# Shaping a nanobody against Immunity protein 22

The target is Immunity protein 22 from Bacilli, or possibly one domain of it. The binding site combines a strand, neighbouring loops and parts of helices, mixing acidic side chains with aromatic patches. The binder is a 124-residue nanobody that approaches through its three variable loops, CDR1 to CDR3. All structures and outcomes here are model predictions, and experiments might tell a different story.

Target sequence: MADKNDVSLWLGNFSDKEALDKYVEVSYTEEGDSIPSQFEKDYKLGYYDRDLIERDWIPVKNKNIRELLEGFSYDEQLIPQFKNQETIYNSILLVYNYSYNKEEDKRISIVNQNYQINFVGVASYLDE

Starting nanobody: QVQLVESGGGLVQAGGSLRLSCAASGRLPGIYSMGWFRQAPGKEREFVAAISWSLGRAYYADSVKGRFTISRDNAKNTVYLQMNSLKPEDTAVYYCAAKENARHVFGPSDFAYWGQGTQVTVSS

Numbering is sequential along each chain and follows no antibody scheme. Substitutions are always in the binder. Each design is built on and compared with the reference, the best design so far, which is initially the starting nanobody.

## 1. H104→V

H104, in CDR3, rests against target G71, F72 and S73 and shares a backbone hydrogen bond with G71. Would H104→V be expected to raise or lower binding? Neither, most likely, so the reference stays.

Valine loses F72 and S73 but keeps the backbone bond, which may matter more than the ring.

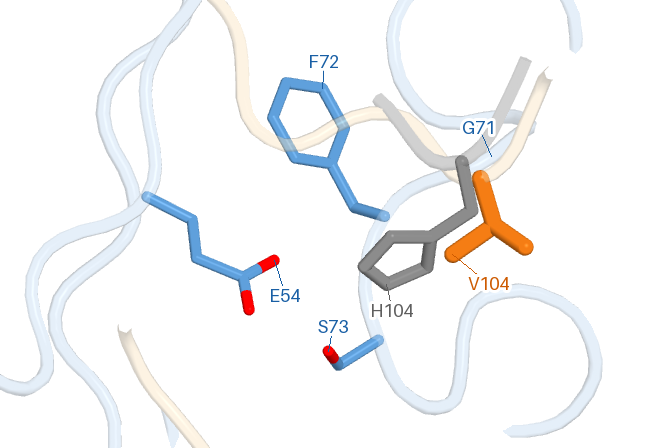
H104→V near target G71, F72 and S73, with the old side chain gray, the new one orange and target residues blue. These views use one predicted model apiece and draw its polar contacts as dashes; the discussion ignores those that don't recur across predictions.

## 2. Y32→Q

In CDR1, Y32 lies against target R55 and hydrogen-bonds to it. Would Y32→Q leave the nanobody binding any differently? Yes, more strongly in the model, and this becomes the reference.

Glutamine keeps the packing and bonds to the backbone of R55. Its slim, flexible amide may reach that partner more easily than a tyrosine can.

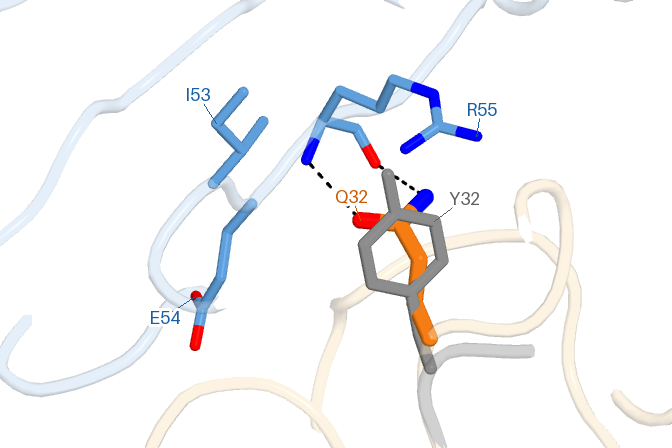
Y32→Q beside target I53, E54 and R55.

## 3. A102→F

A102, in CDR3, touches target E54 and F72 and pairs backbone to backbone with R55. Would A102→F be a step backward? No, the prediction is more like standing still, and alanine stays.

The ring adds packing on target R55, but the backbone bond goes, as does CDR1's hold on R55. Gains and losses plausibly cancel.

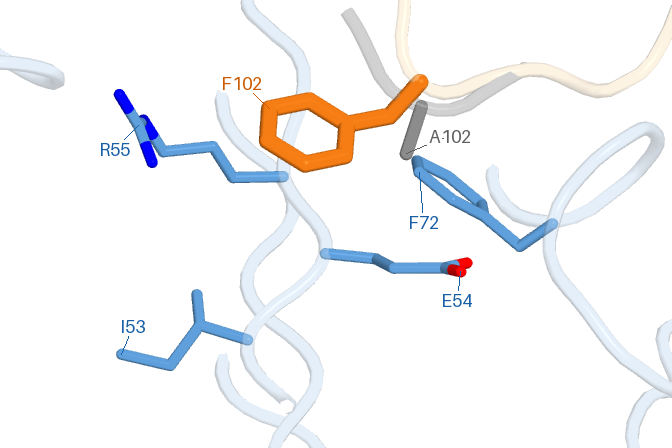
A102→F among target E54, R55 and F72.

## 4. A102→P

How is binding affected by A102→P, at that same spot against target E54, R55 and F72? Very positively, the model predicts, making this the new reference.

Proline packs against all three, and binder H104 gains a hydrogen bond to target D75. Phenylalanine reached the same trio without benefit, so proline's advantage may lie in stiffening the loop without dislodging CDR1.

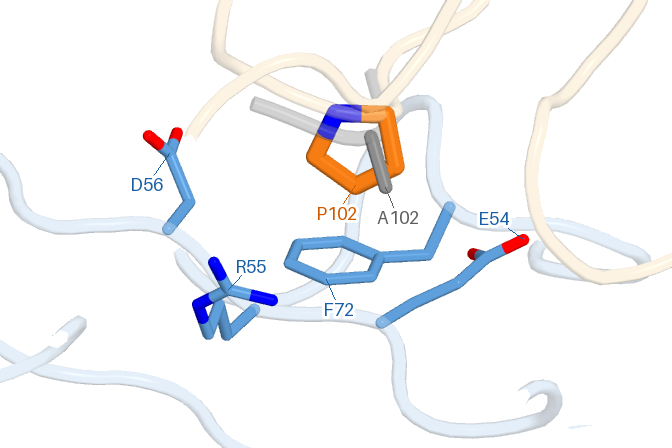
A102→P with target E54, R55, D56 and F72.

## 5. R103→K

R103, in CDR3, forms a salt bridge with target D56, lies along G71 and F72, and hydrogen-bonds to the backbones of L68 and E70. Should R103→K raise or lower binding? Lower it, most likely, so arginine stays.

Lysine preserves the salt bridge but loses the backbone bonds. Arginine's branched tip can serve several acceptors at once, which probably matters beyond its charge.

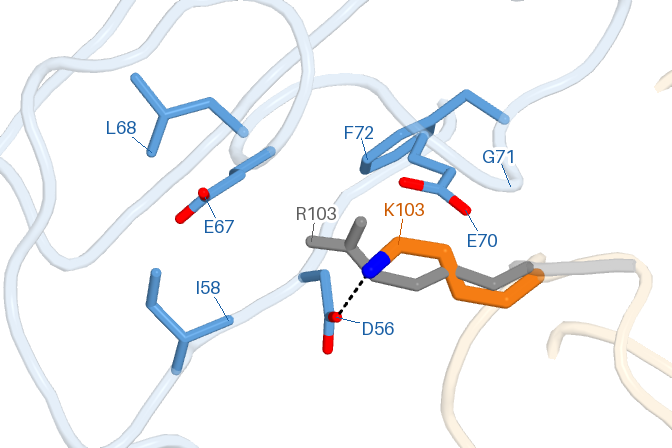
R103→K near target D56, L68, E70 and F72.

## 6. Q32→E

Q32 leans on target R55 and bonds to its backbone. Would Q32→E make the nanobody bind differently? Yes, far more weakly by prediction, and it is dropped.

Glutamate finds no lasting contact, despite the nearby arginine. Unlike glutamine or tyrosine, its charged side chain cannot donate a hydrogen bond, and target E54 may repel it.

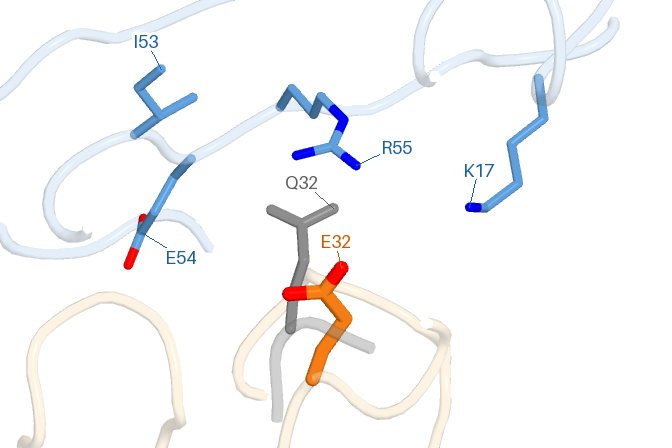
Q32→E beside target E54 and R55.

## 7. G30→D, Q32→E and S54→K

Binder G30 grazes target D21 and R55, Q32 holds R55, and S54, in CDR2, touches target L52 and hydrogen-bonds to E54. Would G30→D, Q32→E and S54→K together be a step backward? Yes, predicted binding worsens sharply, and none is kept.

D30 gains a salt bridge to target R55, but E32 disengages and K54 trades serine's partners for target D51. Q32→E is costly alone, so the other two are hard to judge.

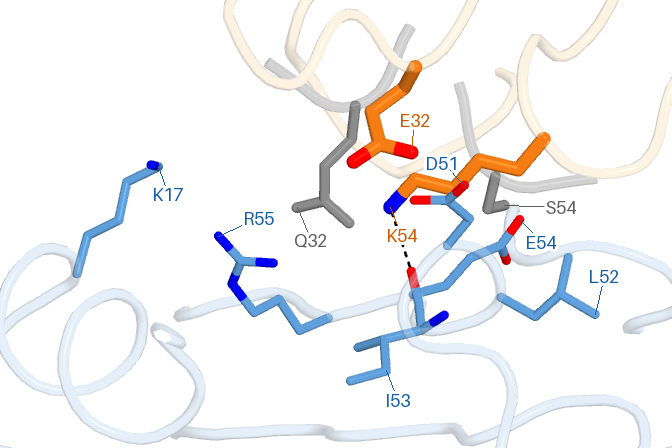
S54→K and Q32→E near target D51, E54 and R55.

## 8. H104→S

H104 now hydrogen-bonds to target D75 as well as holding G71. How does H104→S affect predicted binding? It doesn't, really, and the reference stands.

Serine retains only the backbone bond to G71. As with valine, the main chain seems to do the essential work.

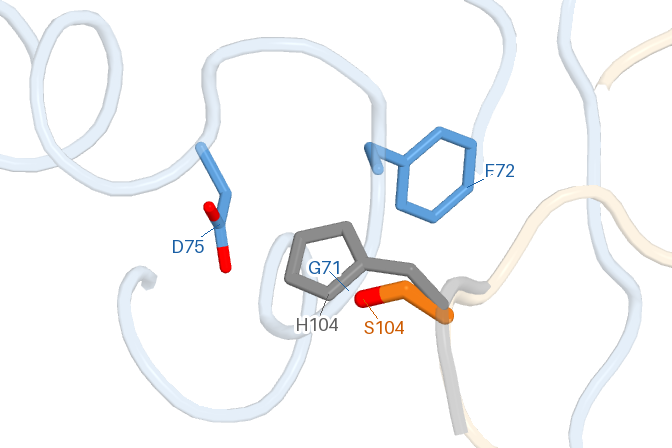
H104→S near target G71, F72 and D75.

## 9. S54→D

Binder S54 sits against target L52 and offers its hydroxyl to E54. Would S54→D be expected to strengthen or weaken binding? Weaken it greatly, so serine stays.

Aspartate loses both contacts and ends up beside target D51. Swapping a hydrogen bond for like-charge repulsion is the likely cost.

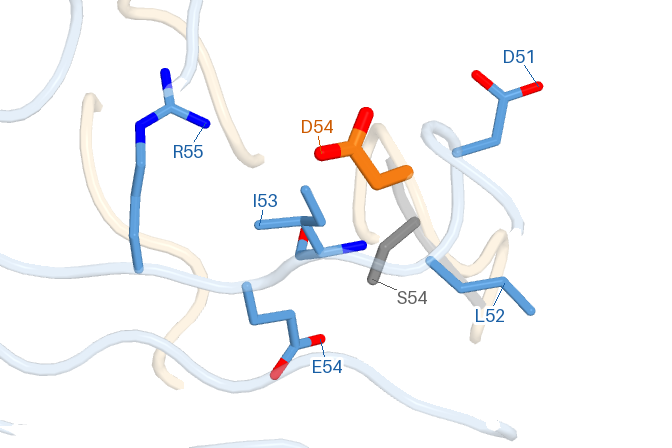
S54→D near target D51, L52 and E54.

## 10. S52→G, L55→Q and P102→A

Binder S52 brushes target E54 and S73, L55 nestles against target L52, Y74 and Y96, and P102 covers target E54, R55 and F72. Would S52→G, L55→Q and P102→A change binding? Yes, it is modelled as far weaker, and the set is discarded.

G52 loses touch, Q55 keeps only target Y74, and A102 only E54. Undoing the helpful proline probably contributes, though the blame cannot be apportioned.

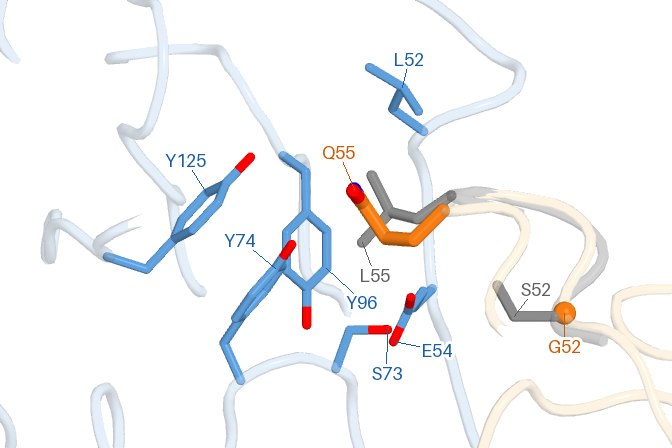
L55→Q and S52→G near target L52, E54, Y74 and Y96.

## 11. S52→R

Binder S52, in CDR2, only skims target E54 and S73. Would S52→R be a step backward? Yes, computed binding worsens, so it is left behind.

Arginine forms a salt bridge with target E54, bonds to G71 and S73, and packs on F72. These gains don't explain the result. CDR3 does lose its bond to target D75, so perhaps the long side chain disturbs that loop.

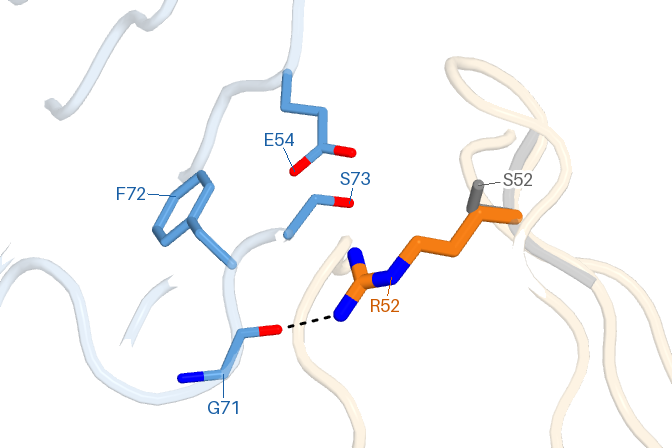
S52→R among target E54, G71, F72 and S73.

## 12. S54→Y

How is binding affected by S54→Y, replacing the serine tucked against target L52 and E54? Negatively, the model says, and serine stays.

Tyrosine contacts target D51 instead, and binder L55 slips off target Y74. Since a neutral replacement also suffers, the position seems to need a small hydrogen-bond donor.

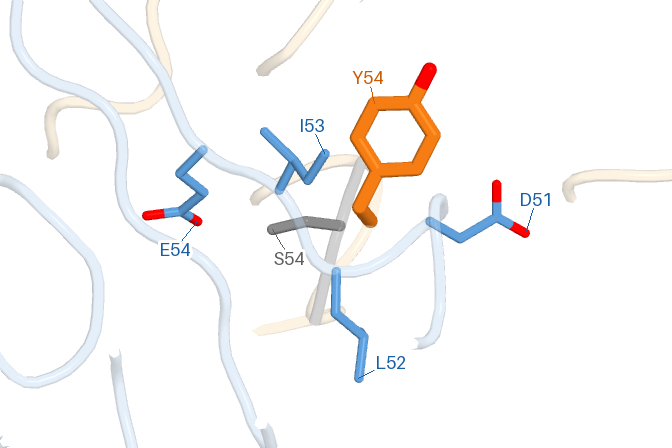
S54→Y near target D51, L52 and E54.

## 13. L55→G

Binder L55, in CDR2, fills a patch formed by target L52, Y74 and Y96. Should L55→G raise or lower binding? Lower it steeply, by prediction, so leucine remains.

Glycine makes only glancing contact with target D51 and L52. The hydrophobic patch is left uncovered, which likely accounts for the loss.

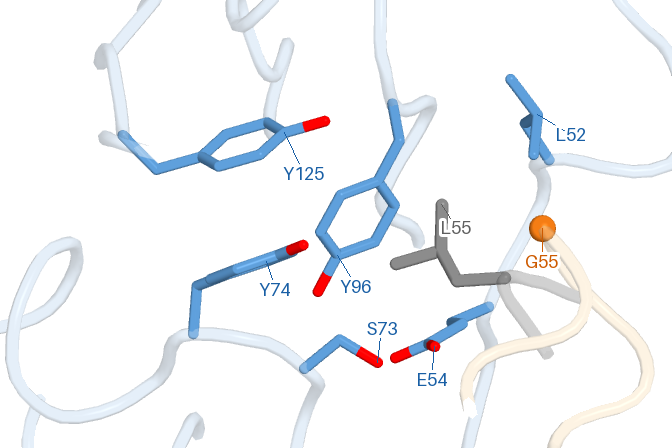
L55→G facing target L52, Y74 and Y96.

## 14. R57→G, E100→A and H104→Y

Binder R57 lies on target Y74 and pairs with E128, E100 holds target K17, and H104 engages G71 and D75. Would R57→G, E100→A and H104→Y alter binding? Yes, it is predicted to be much weaker, and none carries forward.

G57 loses both partners, and A100 loses a backbone bond to target K17. Y104 preserves histidine's contacts, which casts suspicion on the other two without isolating either.

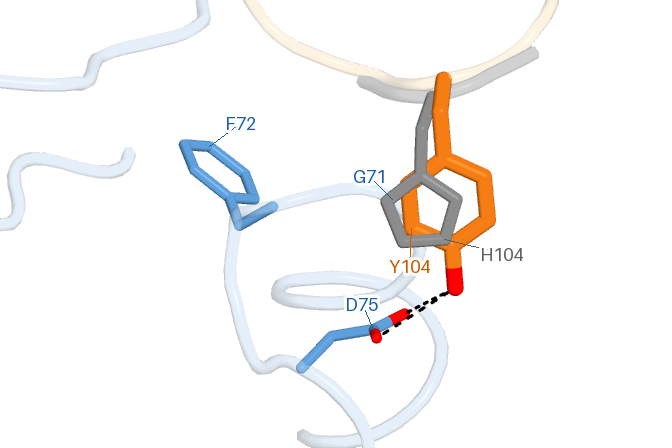
H104→Y near target G71, F72 and D75.

## 15. L55→I, R57→N and P102→I

Binder L55 covers the hydrophobic patch, R57 meets target Y74 and E128, and P102 spans target E54, R55 and F72. Would L55→I, R57→N and P102→I set the design back? Yes, badly in the model, and the reference holds.

I55 leaves target L52 and Y96, N57 loses the salt bridge, and I102 loses target R55. Binder H104's backbone bond also breaks. Shape may matter as much as hydrophobicity, but no single cause is isolated.

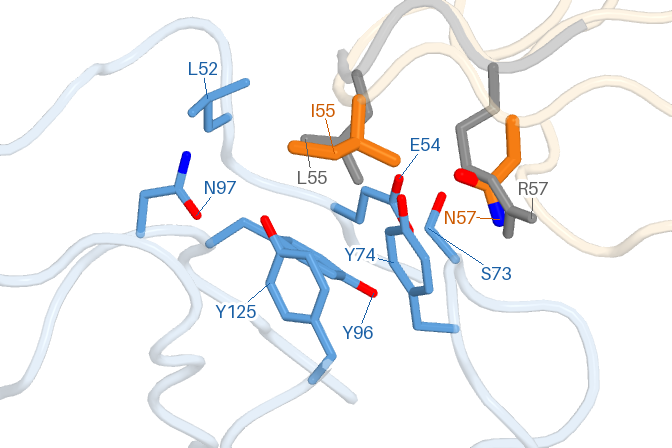
L55→I and R57→N near target L52, S73, Y74 and Y96.

## 16. Q32→D, S54→Y and P102→T

Binder Q32 bonds to target R55, S54 bonds to target E54, and P102 rests on both and on F72. How do Q32→D, S54→Y and P102→T affect predicted binding? Very negatively, so all are dropped.

D32 sits near the like-charged target E54, Y54 shifts to D51, and T102 keeps only faint contact. S54→Y hurts alone, and the others plausibly add to the damage.

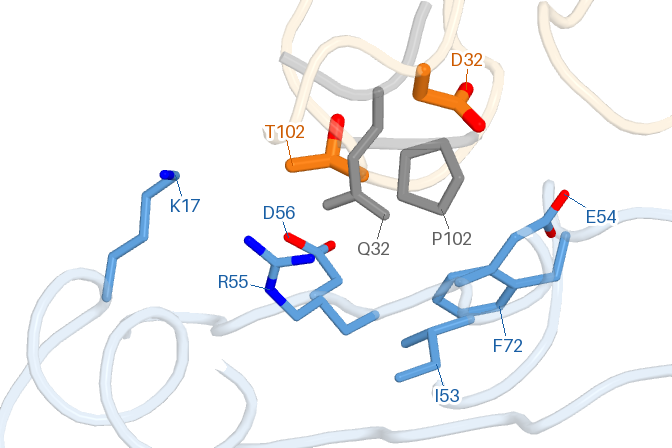
P102→T and Q32→D near target E54, R55 and F72.

## 17. S52→I, N101→S and H104→K

Binder S52 skims target E54 and S73, N101 touches D56, and H104 bonds to G71 and D75. Would S52→I, N101→S and H104→K be expected to raise or lower binding? Raise it, most likely, and all three join the reference.

K104 keeps the backbone bond and forms a salt bridge with target D75, while binder P102 gains contact with target D56. I52 and S101 touch the target only lightly. The salt bridge is an appealing explanation, but credit belongs to the set.

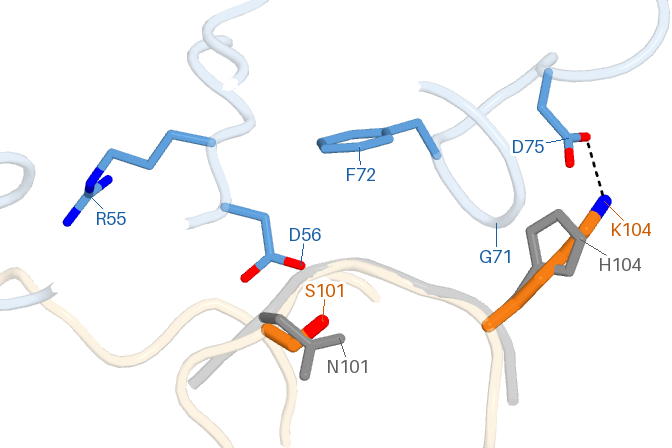
H104→K and N101→S near target D56, G71 and D75.

## 18. R103→L

R103 still ties target D56 to the backbones of L68 and E70. Would R103→L leave the nanobody binding differently? Yes, more weakly in the prediction, so arginine stays.

Leucine still packs on target D56, G71 and F72 but makes none of the polar bonds. As with lysine, filling the space appears insufficient.

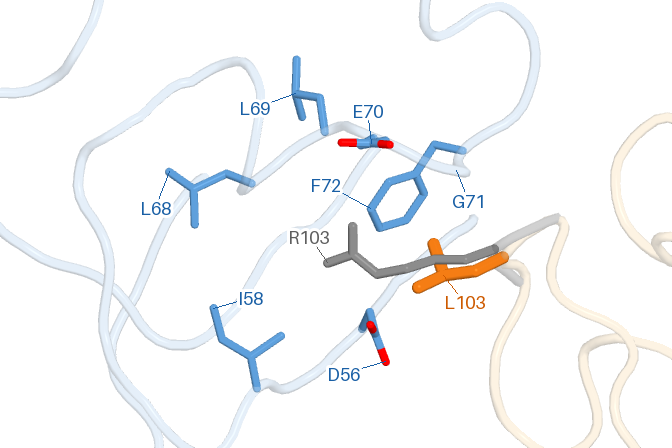
R103→L near target D56, L68, E70 and F72.

## What this target wants

The best design overall is design 17, carrying Y32→Q, S52→I, N101→S, A102→P and H104→K. It is predicted to bind far better than the start, with a confidently modelled interface.

Final nanobody: QVQLVESGGGLVQAGGSLRLSCAASGRLPGIQSMGWFRQAPGKEREFVAAIIWSLGRAYYADSVKGRFTISRDNAKNTVYLQMNSLKPEDTAVYYCAAKESPRKVFGPSDFAYWGQGTQVTVSS

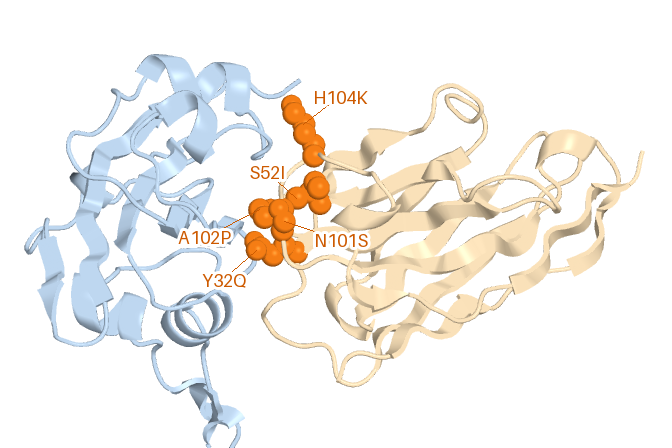
The final complex, with the target pale blue, the binder pale orange and side chains that differ from the start as orange spheres.

In CDR3, the predictions favor a compact, rigid proline at 102 over the target's strand and F72, and an arginine at 103 that reaches both target D56 and the L68 and E70 backbones. Position 104 holds target G71 through its main chain and tolerates several side chains. Lysine there complements target D75, though its benefit appears only alongside I52 and S101.

In the other loops, they favor glutamine at 32 for the backbone of target R55, a small serine at 54 for target E54, and leucine at 55 for the patch of target L52, Y74 and Y96.

They disfavor acidic residues at binder positions 32 and 54, bulk at 54, arginine at 52, and stripping the side chain from 55. On this surface, extra contacts seem to help only when the existing ones stay in place.